Mutating a minibinder against a PhnB-like protein

The target is a PhnB-like domain-containing protein.

Target sequence: MPSLNPYISFKTEAREAMTFYQSVFGGDLDISTFSQFEGMVQDPAEQSLVMHAQLTTPDGFILMGADTPTGMDYAAPAGISVSVSGDDEAQLEGFWNALADGGTVVMPFETPPWGGRFGMLTDKFGIDWMVALNAATPDAA

Starting binder sequence: RSEAERAADRALDAHAKRIMRFVIKKKGYTIRELEKLVRKHKEGLRKTSERNVRRIFRTIIRVGEEKLREMQ

Here is the predicted structure of the unmutated complex.
Amino acid sequence: MPSLNPYISFKTEAREAMTFYQSVFGGDLDISTFSQFEGMVQDPAEQSLVMHAQLTTPDGFILMGADTPTGMDYAAPAGISVSVSGDDEAQLEGFWNALADGGTVVMPFETPPWGGRFGMLTDKFGIDWMVALNAATPDAA
Amino acid sequence: RSEAERAADRALDAHAKRIMRFVIKKKGYTIRELEKLVRKHKEGLRKTSERNVRRIFRTIIRVGEEKLREMQ
């Protein structure tokens, strides 16, 4: 079965960002730095930057990130949102509140007339998120 | 291993490969320098049991050996 996992590129913020996502979603965060691999970066200031970070959450998804060495092309993420959805309202509200901390609410996490909840935000690292509570029954459509 | 974990393995390998190819192109290693780099990373691979770190070492070695073959 194929799978789909986000891999987020940062300029220098990957450790802070991935630690933040660990605090939001829980799970195991594995970080490797450029200092562990001789020759991957030339600038001593980049040795502590994240070569690869991988968060494996209790809910079974994997979120990855890394910093971008000087000289490699980098563009801040744009035009994409990461969507987290499910059936547990308390859990999703927890995710929403944590992701929104220090960020910007784009669309409040509210219940539309047909049920469920959803919202959109940009987090404090500039990553766009969508949080969605599924509607309770198929007949609610 | 789950499908998500296998996909993460492939993403890690691709990421390490992209960086190492960039570094080799930018720095312009001689054959001797690249042989030394490969030896150092083989040494590092033998000294670690961490799964992701081992994958990164293996990828660096593979890219370095590919480049050495091109240069000969």
């Amino acid at each position: 079965m194929p799978s789909l996992n986000p891999y987020i590129s940062f300029k220098t913020e990957a450790r802070e960002a991935m630690t933040f996502y660990q605090s939001v979603f829980g799970g195991d965060l594995d970080i490797s730095t450029f200092s562990q691999f001789e020759g991957m970066v030339q600038d001593p200031a980049e040795q502590s930057l994240v070569m690869h970070a991988q968060l494996t959450t209790p809910d079974g998804f994997i979120l990855m990130g890394a910093d971008t060495p000087t000289g490699m092309d980098y563009a801040a993420p744009a035009g994409i949102s990461v969507s987290v959805s499910g059936d547990d309202e308390a859990q999703l509200e927890g995710f929403w509140n944590a992701l929104a901390d220090g960020g910007t609410v784009v669309m409040p996490f509210e219940t539309p007339p047909w049920g469920g909840r959803f919202g959109m935000l940009t987090d404090k690292f500039g990553i766009d998120w969508m949080v969605a509570l599924n509607a309770a029954t198929p007949d609610a459509a | 291993r789950s499908e998500a974990e296998r996909a993460a393995d492939r993403a890690l390998d691709a990421h390490a490969k992209r960086i190492m190819r960039f570094v080799i192109k930018k720095k312009g290693y001689t054959i001797r320098e690249l042989e030394k780099l490969v030896r150092k990373h083989k040494e590092g691979l033998r000294k670690t049991s961490e799964r992701n770190v081992r994958r990164i070492f293996r990828t660096i070695i593979r890219v370095g050996e590919e480049k050495l073959r091109e240069m000969q």

All structures and outcomes described here come from model predictions, and none has been measured in an experiment.

The first trial makes E3Y/A7L/F22Y in the binder's first helix. E3 packs against the target's M1 and hydrogen bonds to M1 and S3, A7 grazes the target's S3 and N5, and F22 rests on its G71 and M72. The mutant ranks far lower than the starting design, which remains the reference, meaning the best design so far. The model cannot place it on the target with confidence, so contacts cannot tell us which mutation is responsible.

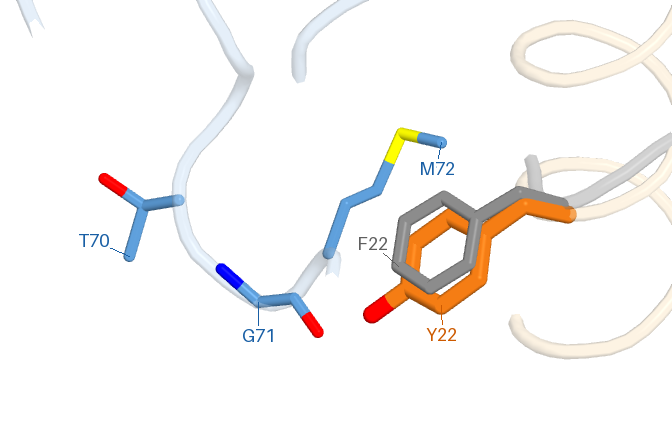
F22Y beside target T70, G71 and M72, with the old side chain in gray, the new one in orange and target residues in blue. In every panel, a dashed line is a polar contact in that particular model; the discussion ignores those that don't recur across predictions.

Trial 2 is L12Q/R18F/F57Y. L12 lies on the target's strand residue H52, R18 on its M72, and F57, from the third helix, on its loop residue F37. This design ranks lower. All keep their partners, and Q12 adds packing on target M51 and a hydrogen bond to S32. However, binder A8 leaves target I62 and M64, suggesting that the new polar contact does not make up for a less well seated first helix.

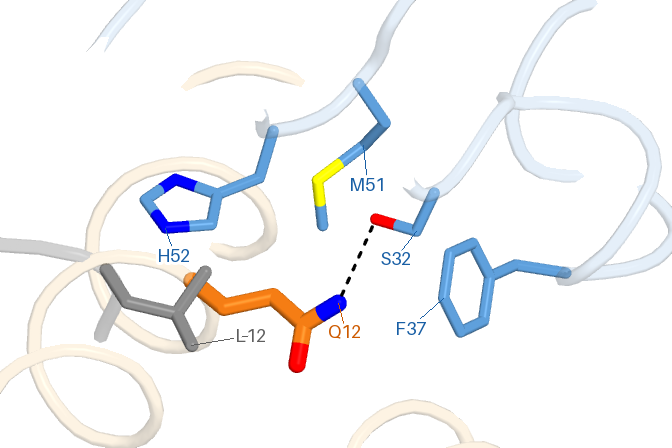
L12Q with target S32, F37, M51 and H52.

In trial 3, M20F/F22W/K27E changes the far end of the first helix, where M20 only brushes target M40, F22 covers G71 and M72, and K27 hardly reaches Q42. The design ranks higher and becomes the reference. F20 now packs on M40, E27 packs on Q42, and W22 extends to P69. Nearby, binder I19 trades target F34 for M51 and P69. Larger aromatic faces plausibly cover these proline and methionine loops more fully, though the credit belongs to the set.

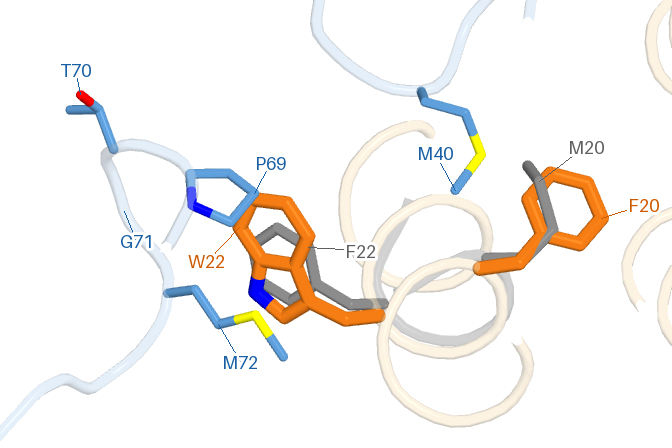
F22W and M20F with target M40, P69, G71 and M72.

Trial 4 tests E3F/W22Y/I60F. E3 holds the target's N-terminus, W22 spans its P69, G71 and M72, and I60 sits on its F37 and M40. The result ranks lower. F3 loses the backbone hydrogen bond to S3, and Y22 misses P69. F60 adds target M51, but binder I19 comes off M40 and binder H41 stops packing on F37 and E38, so the ring at 60 may crowd its neighbours.

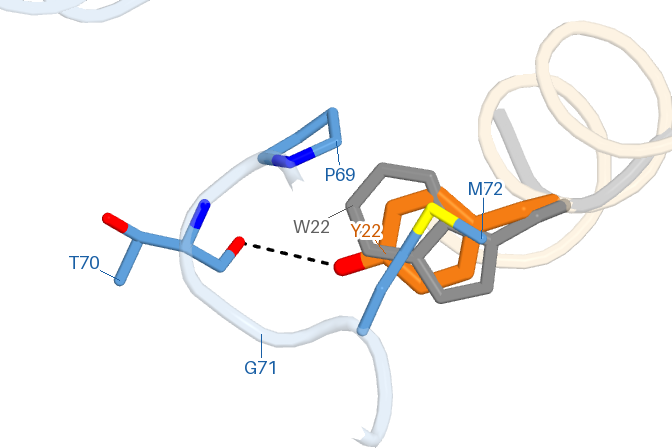
W22Y against target P69, T70, G71 and M72.

Trial 5 combines H15E/E27D/I60K. H15 packs on the target's Y7, M51 and A66 and hydrogen bonds to Y7 and the M51 backbone, while E27 touches Q42 and I60 touches F37 and M40. The ranking is far lower. E15 retains only the bond to Y7, D27 scarcely reaches Q42, and K60 leaves F37 while bonding to the target's E38 backbone. Putting charges on largely hydrophobic patches probably costs more than these hydrogen bonds return.

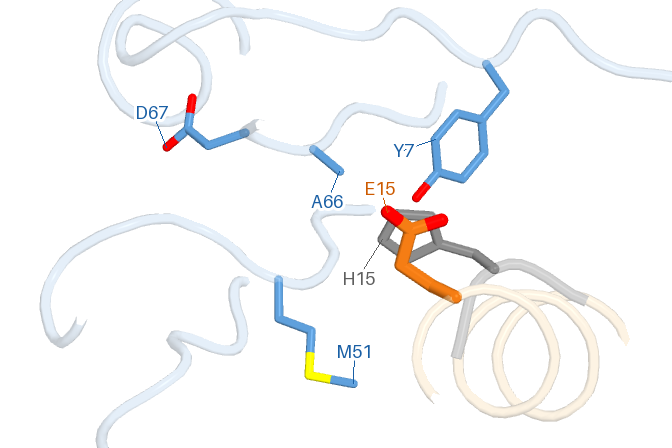
H15E among target Y7, M51, A66 and D67.

Next comes E3A/A4L/L37A, trial 6. E3 contacts target M1 and S3, A4 lies on target I62, and L37, in the binder's second helix, leans on target E38. It ranks lower than the reference. L4 spreads across the target's G60, F61 and I62, but neither new alanine keeps a steady contact, and binder K40 and H41 stop packing on E38. The trimmed side chains likely give up more than the leucine adds.

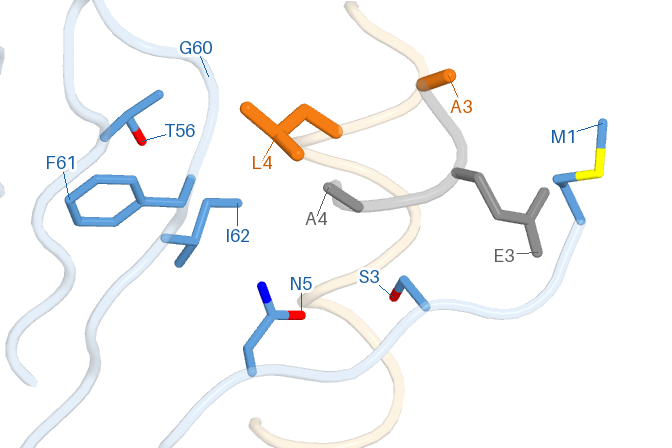
A4L and E3A near target M1, S3, G60, F61 and I62.

Trial 7 makes E3F/H15R/W22Y, replacing the glutamate at target M1 and S3, the histidine on Y7, M51 and A66, and the tryptophan on the P69 loop. This combination ranks lower. F3 keeps the old contacts. R15 bonds to the backbone of target M51 and D67 but abandons Y7, and Y22 bonds to the G71 backbone but lacks P69. Binder A11 also leaves target M64. Again, added hydrogen bonds seem a poor exchange for well placed rings.

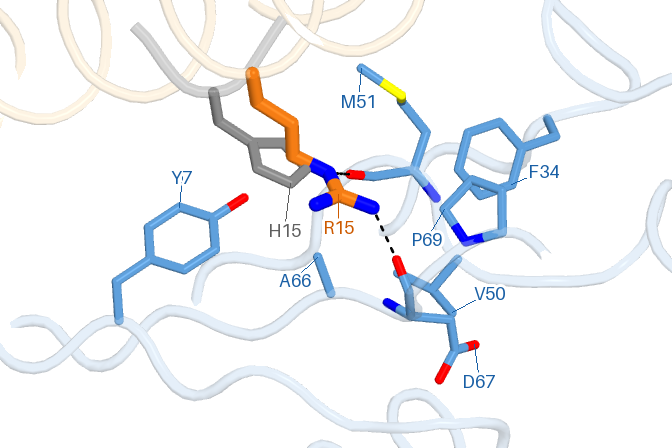
H15R with target Y7, M51, A66 and D67.

Trial 8 pairs L37K/I56L. The binder's L37 packs on target E38, and its I56 on target F37 and M51. The pair ranks far lower, with no reliable binding pose predicted. A lysine beside a glutamate looks attractive and isoleucine to leucine looks mild, but without a pose the failure cannot be traced to either.

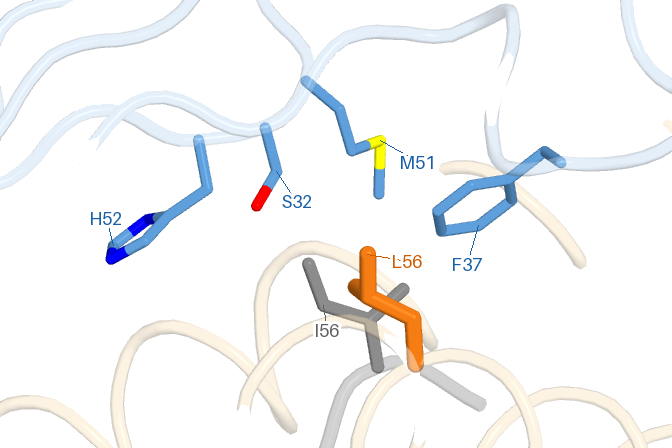
I56L near target S32, F37, M51 and H52.

Trial 9 is I19M/I60L. I19 sits among the target's M40, M51, P69 and M72, and I60 against its F37 and M40. Ranking higher, this design takes over as the reference. M19 keeps all the isoleucine's partners and adds target F34, while L60 preserves its contacts. A longer, flexible side chain may fill this hydrophobic hollow better. Both new residues also favor helices more than isoleucine does, so either could contribute.

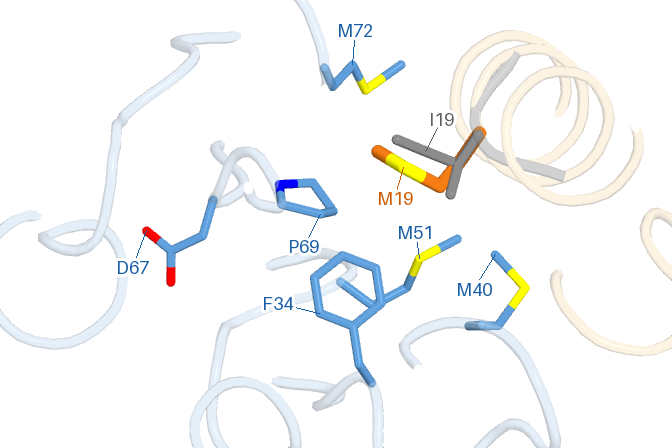
I19M surrounded by target F34, M40, M51, P69 and M72.

In trial 10, the mutations are L12N/R18D/Y29H. L12 packs on target H52 and R18 on M72, while Y29, in the loop after the first helix, skims target G39 and Q42. The design ranks far lower. N12 stays on H52, but D18 and H29 make no lasting contact. Binder A8 loses M64, M19 loses M51, and H15 loses its bond to the M51 backbone. Short polar residues appear to support this helix poorly against the target.

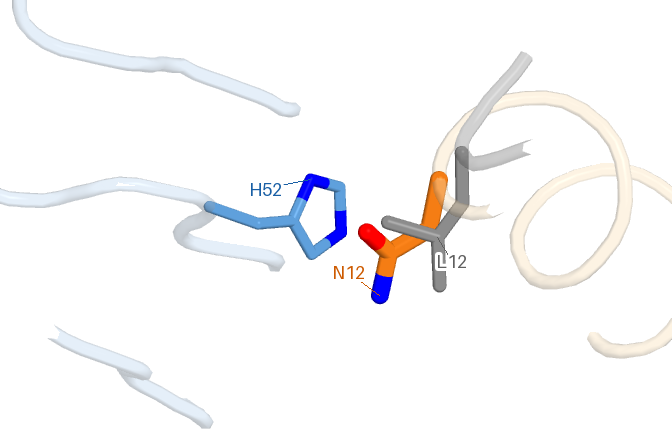
L12N beside target H52.

Trial 11 brings A11S/Y29F/L37I. A11 lies on target M64, Y29 is at the fringe of G39 and Q42, and L37 is on E38. This one ranks higher and is carried forward as the reference. S11 still packs on M64, F29 remains marginal, and I37 adds target G39. The branched isoleucine may fit that loop more closely, but such small contact changes do not really explain the gain.

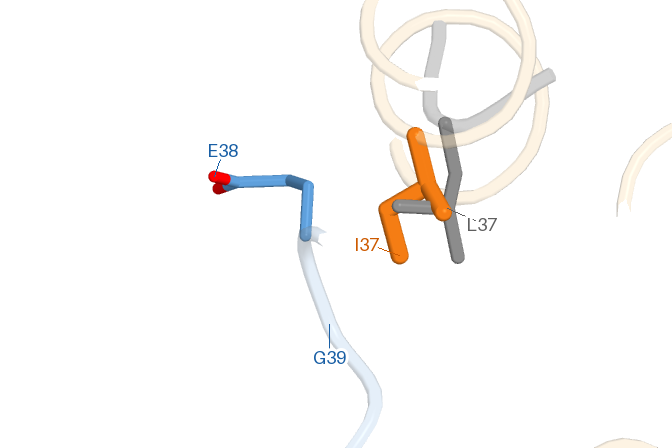
L37I against target E38 and G39.

Trial 12 tests A4I/F29D, where A4 packs on target I62 and F29 only grazes G39 and Q42. The mutant ranks far lower. I4 remains on I62 and D29 has no steady partner. Despite new hydrogen bonds elsewhere, binder E5, A8 and H15 lose their packing on target I62, M64 and A66, respectively. Bulk at position 4 could lift the helix off the strands, or the aspartate could unsettle the binder's own loop.

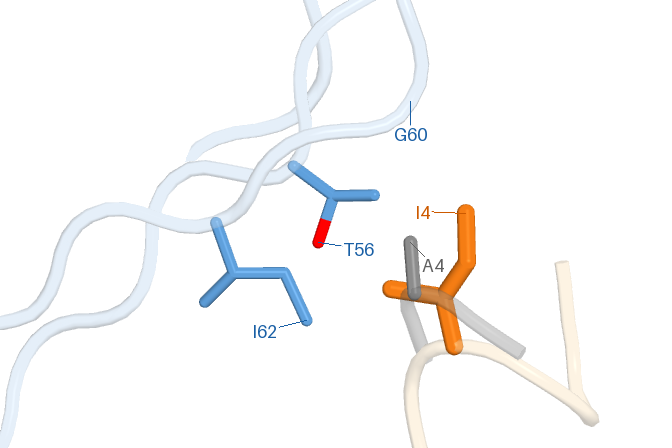
A4I near target T56, G60 and I62, with the old binder laid onto the new pose.

Trial 13 is I37F/I56V/L60V. Binder I37 touches target E38 and G39, I56 touches target F37 and M51, and L60 touches target F37 and M40. Together the mutations rank lower. The new phenylalanine shifts to G39 and M40, and V56 keeps its partners, but V60 loses target F37 and only just reaches M40. Binder F20 also leaves M40, and H41 loses its bond to the E38 backbone. Valine is probably too short at 60, although the ring at 37 may share the blame.

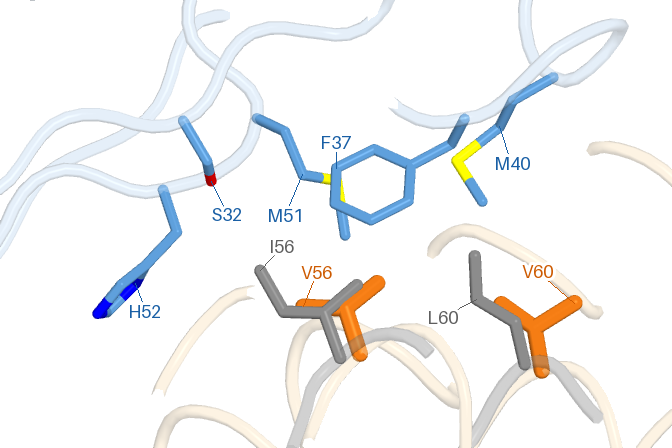
I56V and L60V facing target F37, M40 and M51.

For trial 14, L12F/A16V/N52S alters the leucine on target H52, an alanine just short of target M51, and an asparagine that hydrogen bonds to target Q54. It ranks far lower. F12 keeps H52 and V16 now packs on M51, but S52 makes no stable contact. Binder E5, A8 and H15 again lose packing on the strands, which suggests that the larger side chains prop the helix away from them.

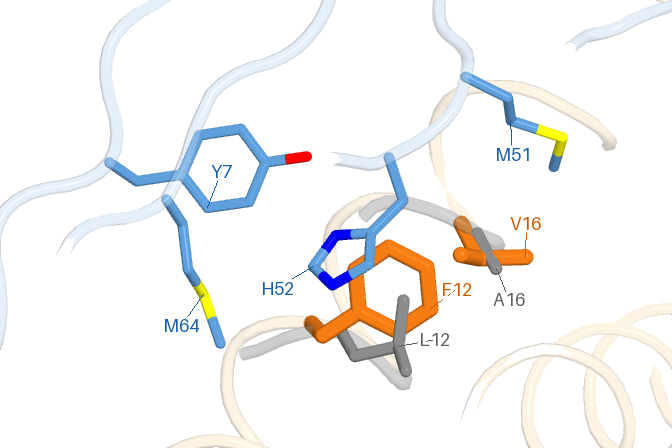
L12F and A16V with target Y7, M51, H52 and M64.

Trial 15 makes W22Y/E27K/V38L. W22 covers target P69, G71 and M72, E27 packs on Q42, and binder V38 has no regular partner on the target. The outcome is a lower rank. K27 still packs on Q42, and L38 stays out of contact. Y22 hydrogen bonds to the G71 and M72 backbone but packs only on M72, and binder M19 loses M40. As before, tyrosine misses P69, consistent with this loop preferring the broader indole.

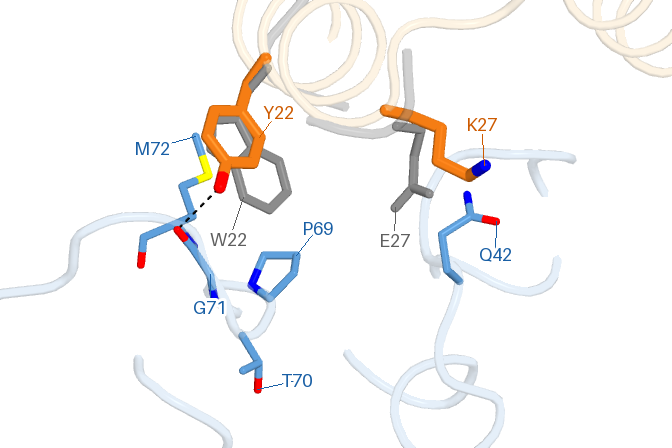
W22Y and E27K with target Q42, P69, G71 and M72.

Trial 16 is L12E/R18L/V23P, at residues that pack on target H52, M72 and M40, respectively. The design ranks lower. E12 and P23 keep those contacts, but L18 loses M72, and binder E5 and A8 come away from target I62, with A8 also leaving M64. Proline may distort the helix. It is also notable that A8 loses M64 in every design that replaces L12, whether the substitute is polar, charged or aromatic.

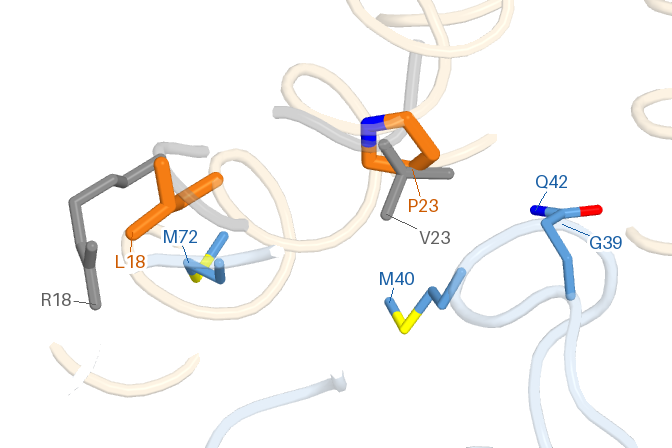
V23P and R18L near target G39, M40, Q42 and M72.

The best design overall is the reference from trial 11. It carries A11S/I19M/M20F/F22W/K27E/Y29F/L37I/I60L, ranks far higher than the start and has a confidently predicted interface.

Final binder sequence: RSEAERAADRSLDAHAKRMFRWVIKKEGFTIRELEKIVRKHKEGLRKTSERNVRRIFRTLIRVGEEKLREMQ

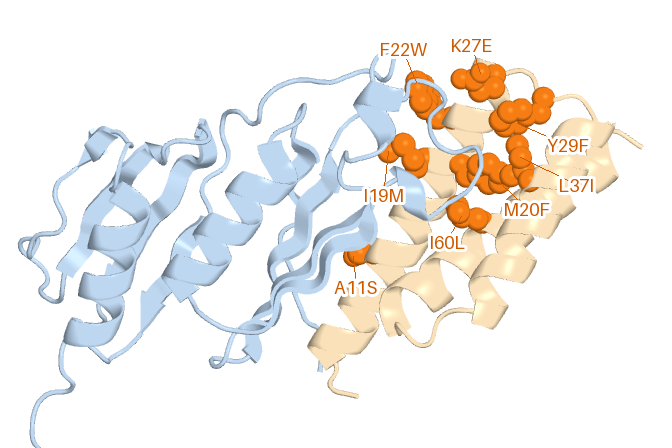
The final complex, with the target in pale blue, the binder in pale orange and side chains that differ from the start as orange spheres.

For this target, the predictions favor a long helix lying close against the strands, with hydrophobic residues covering the adjoining loops. Since mutations were always tested in groups, the preference at each position is an inference. On the strand side, the favored binder has small residues at 4, 8 and 11 over target I62 and M64, leucine at 12 on H52, and histidine at 15, which combines packing with hydrogen bonds to Y7 and the M51 backbone. Binder E3 holds the target's N-terminus, and N52 bonds to its Q54.

On the loop side, the predictions favor methionine at 19 between target F34, M40, M51, P69 and M72, phenylalanine at 20 on M40, and tryptophan at 22 across P69, G71 and M72, with R18 also reaching M72. Binder I37 and H41 meet the target's E38 loop, while V53, I56, F57 and L60 surround its F37, with a medium aliphatic side chain preferred at 60. The predictions argue against extra bulk under the first helix, charges at 15 or 60, short polar residues at 18 or 29, and any hydrogen bond gained at the expense of existing packing.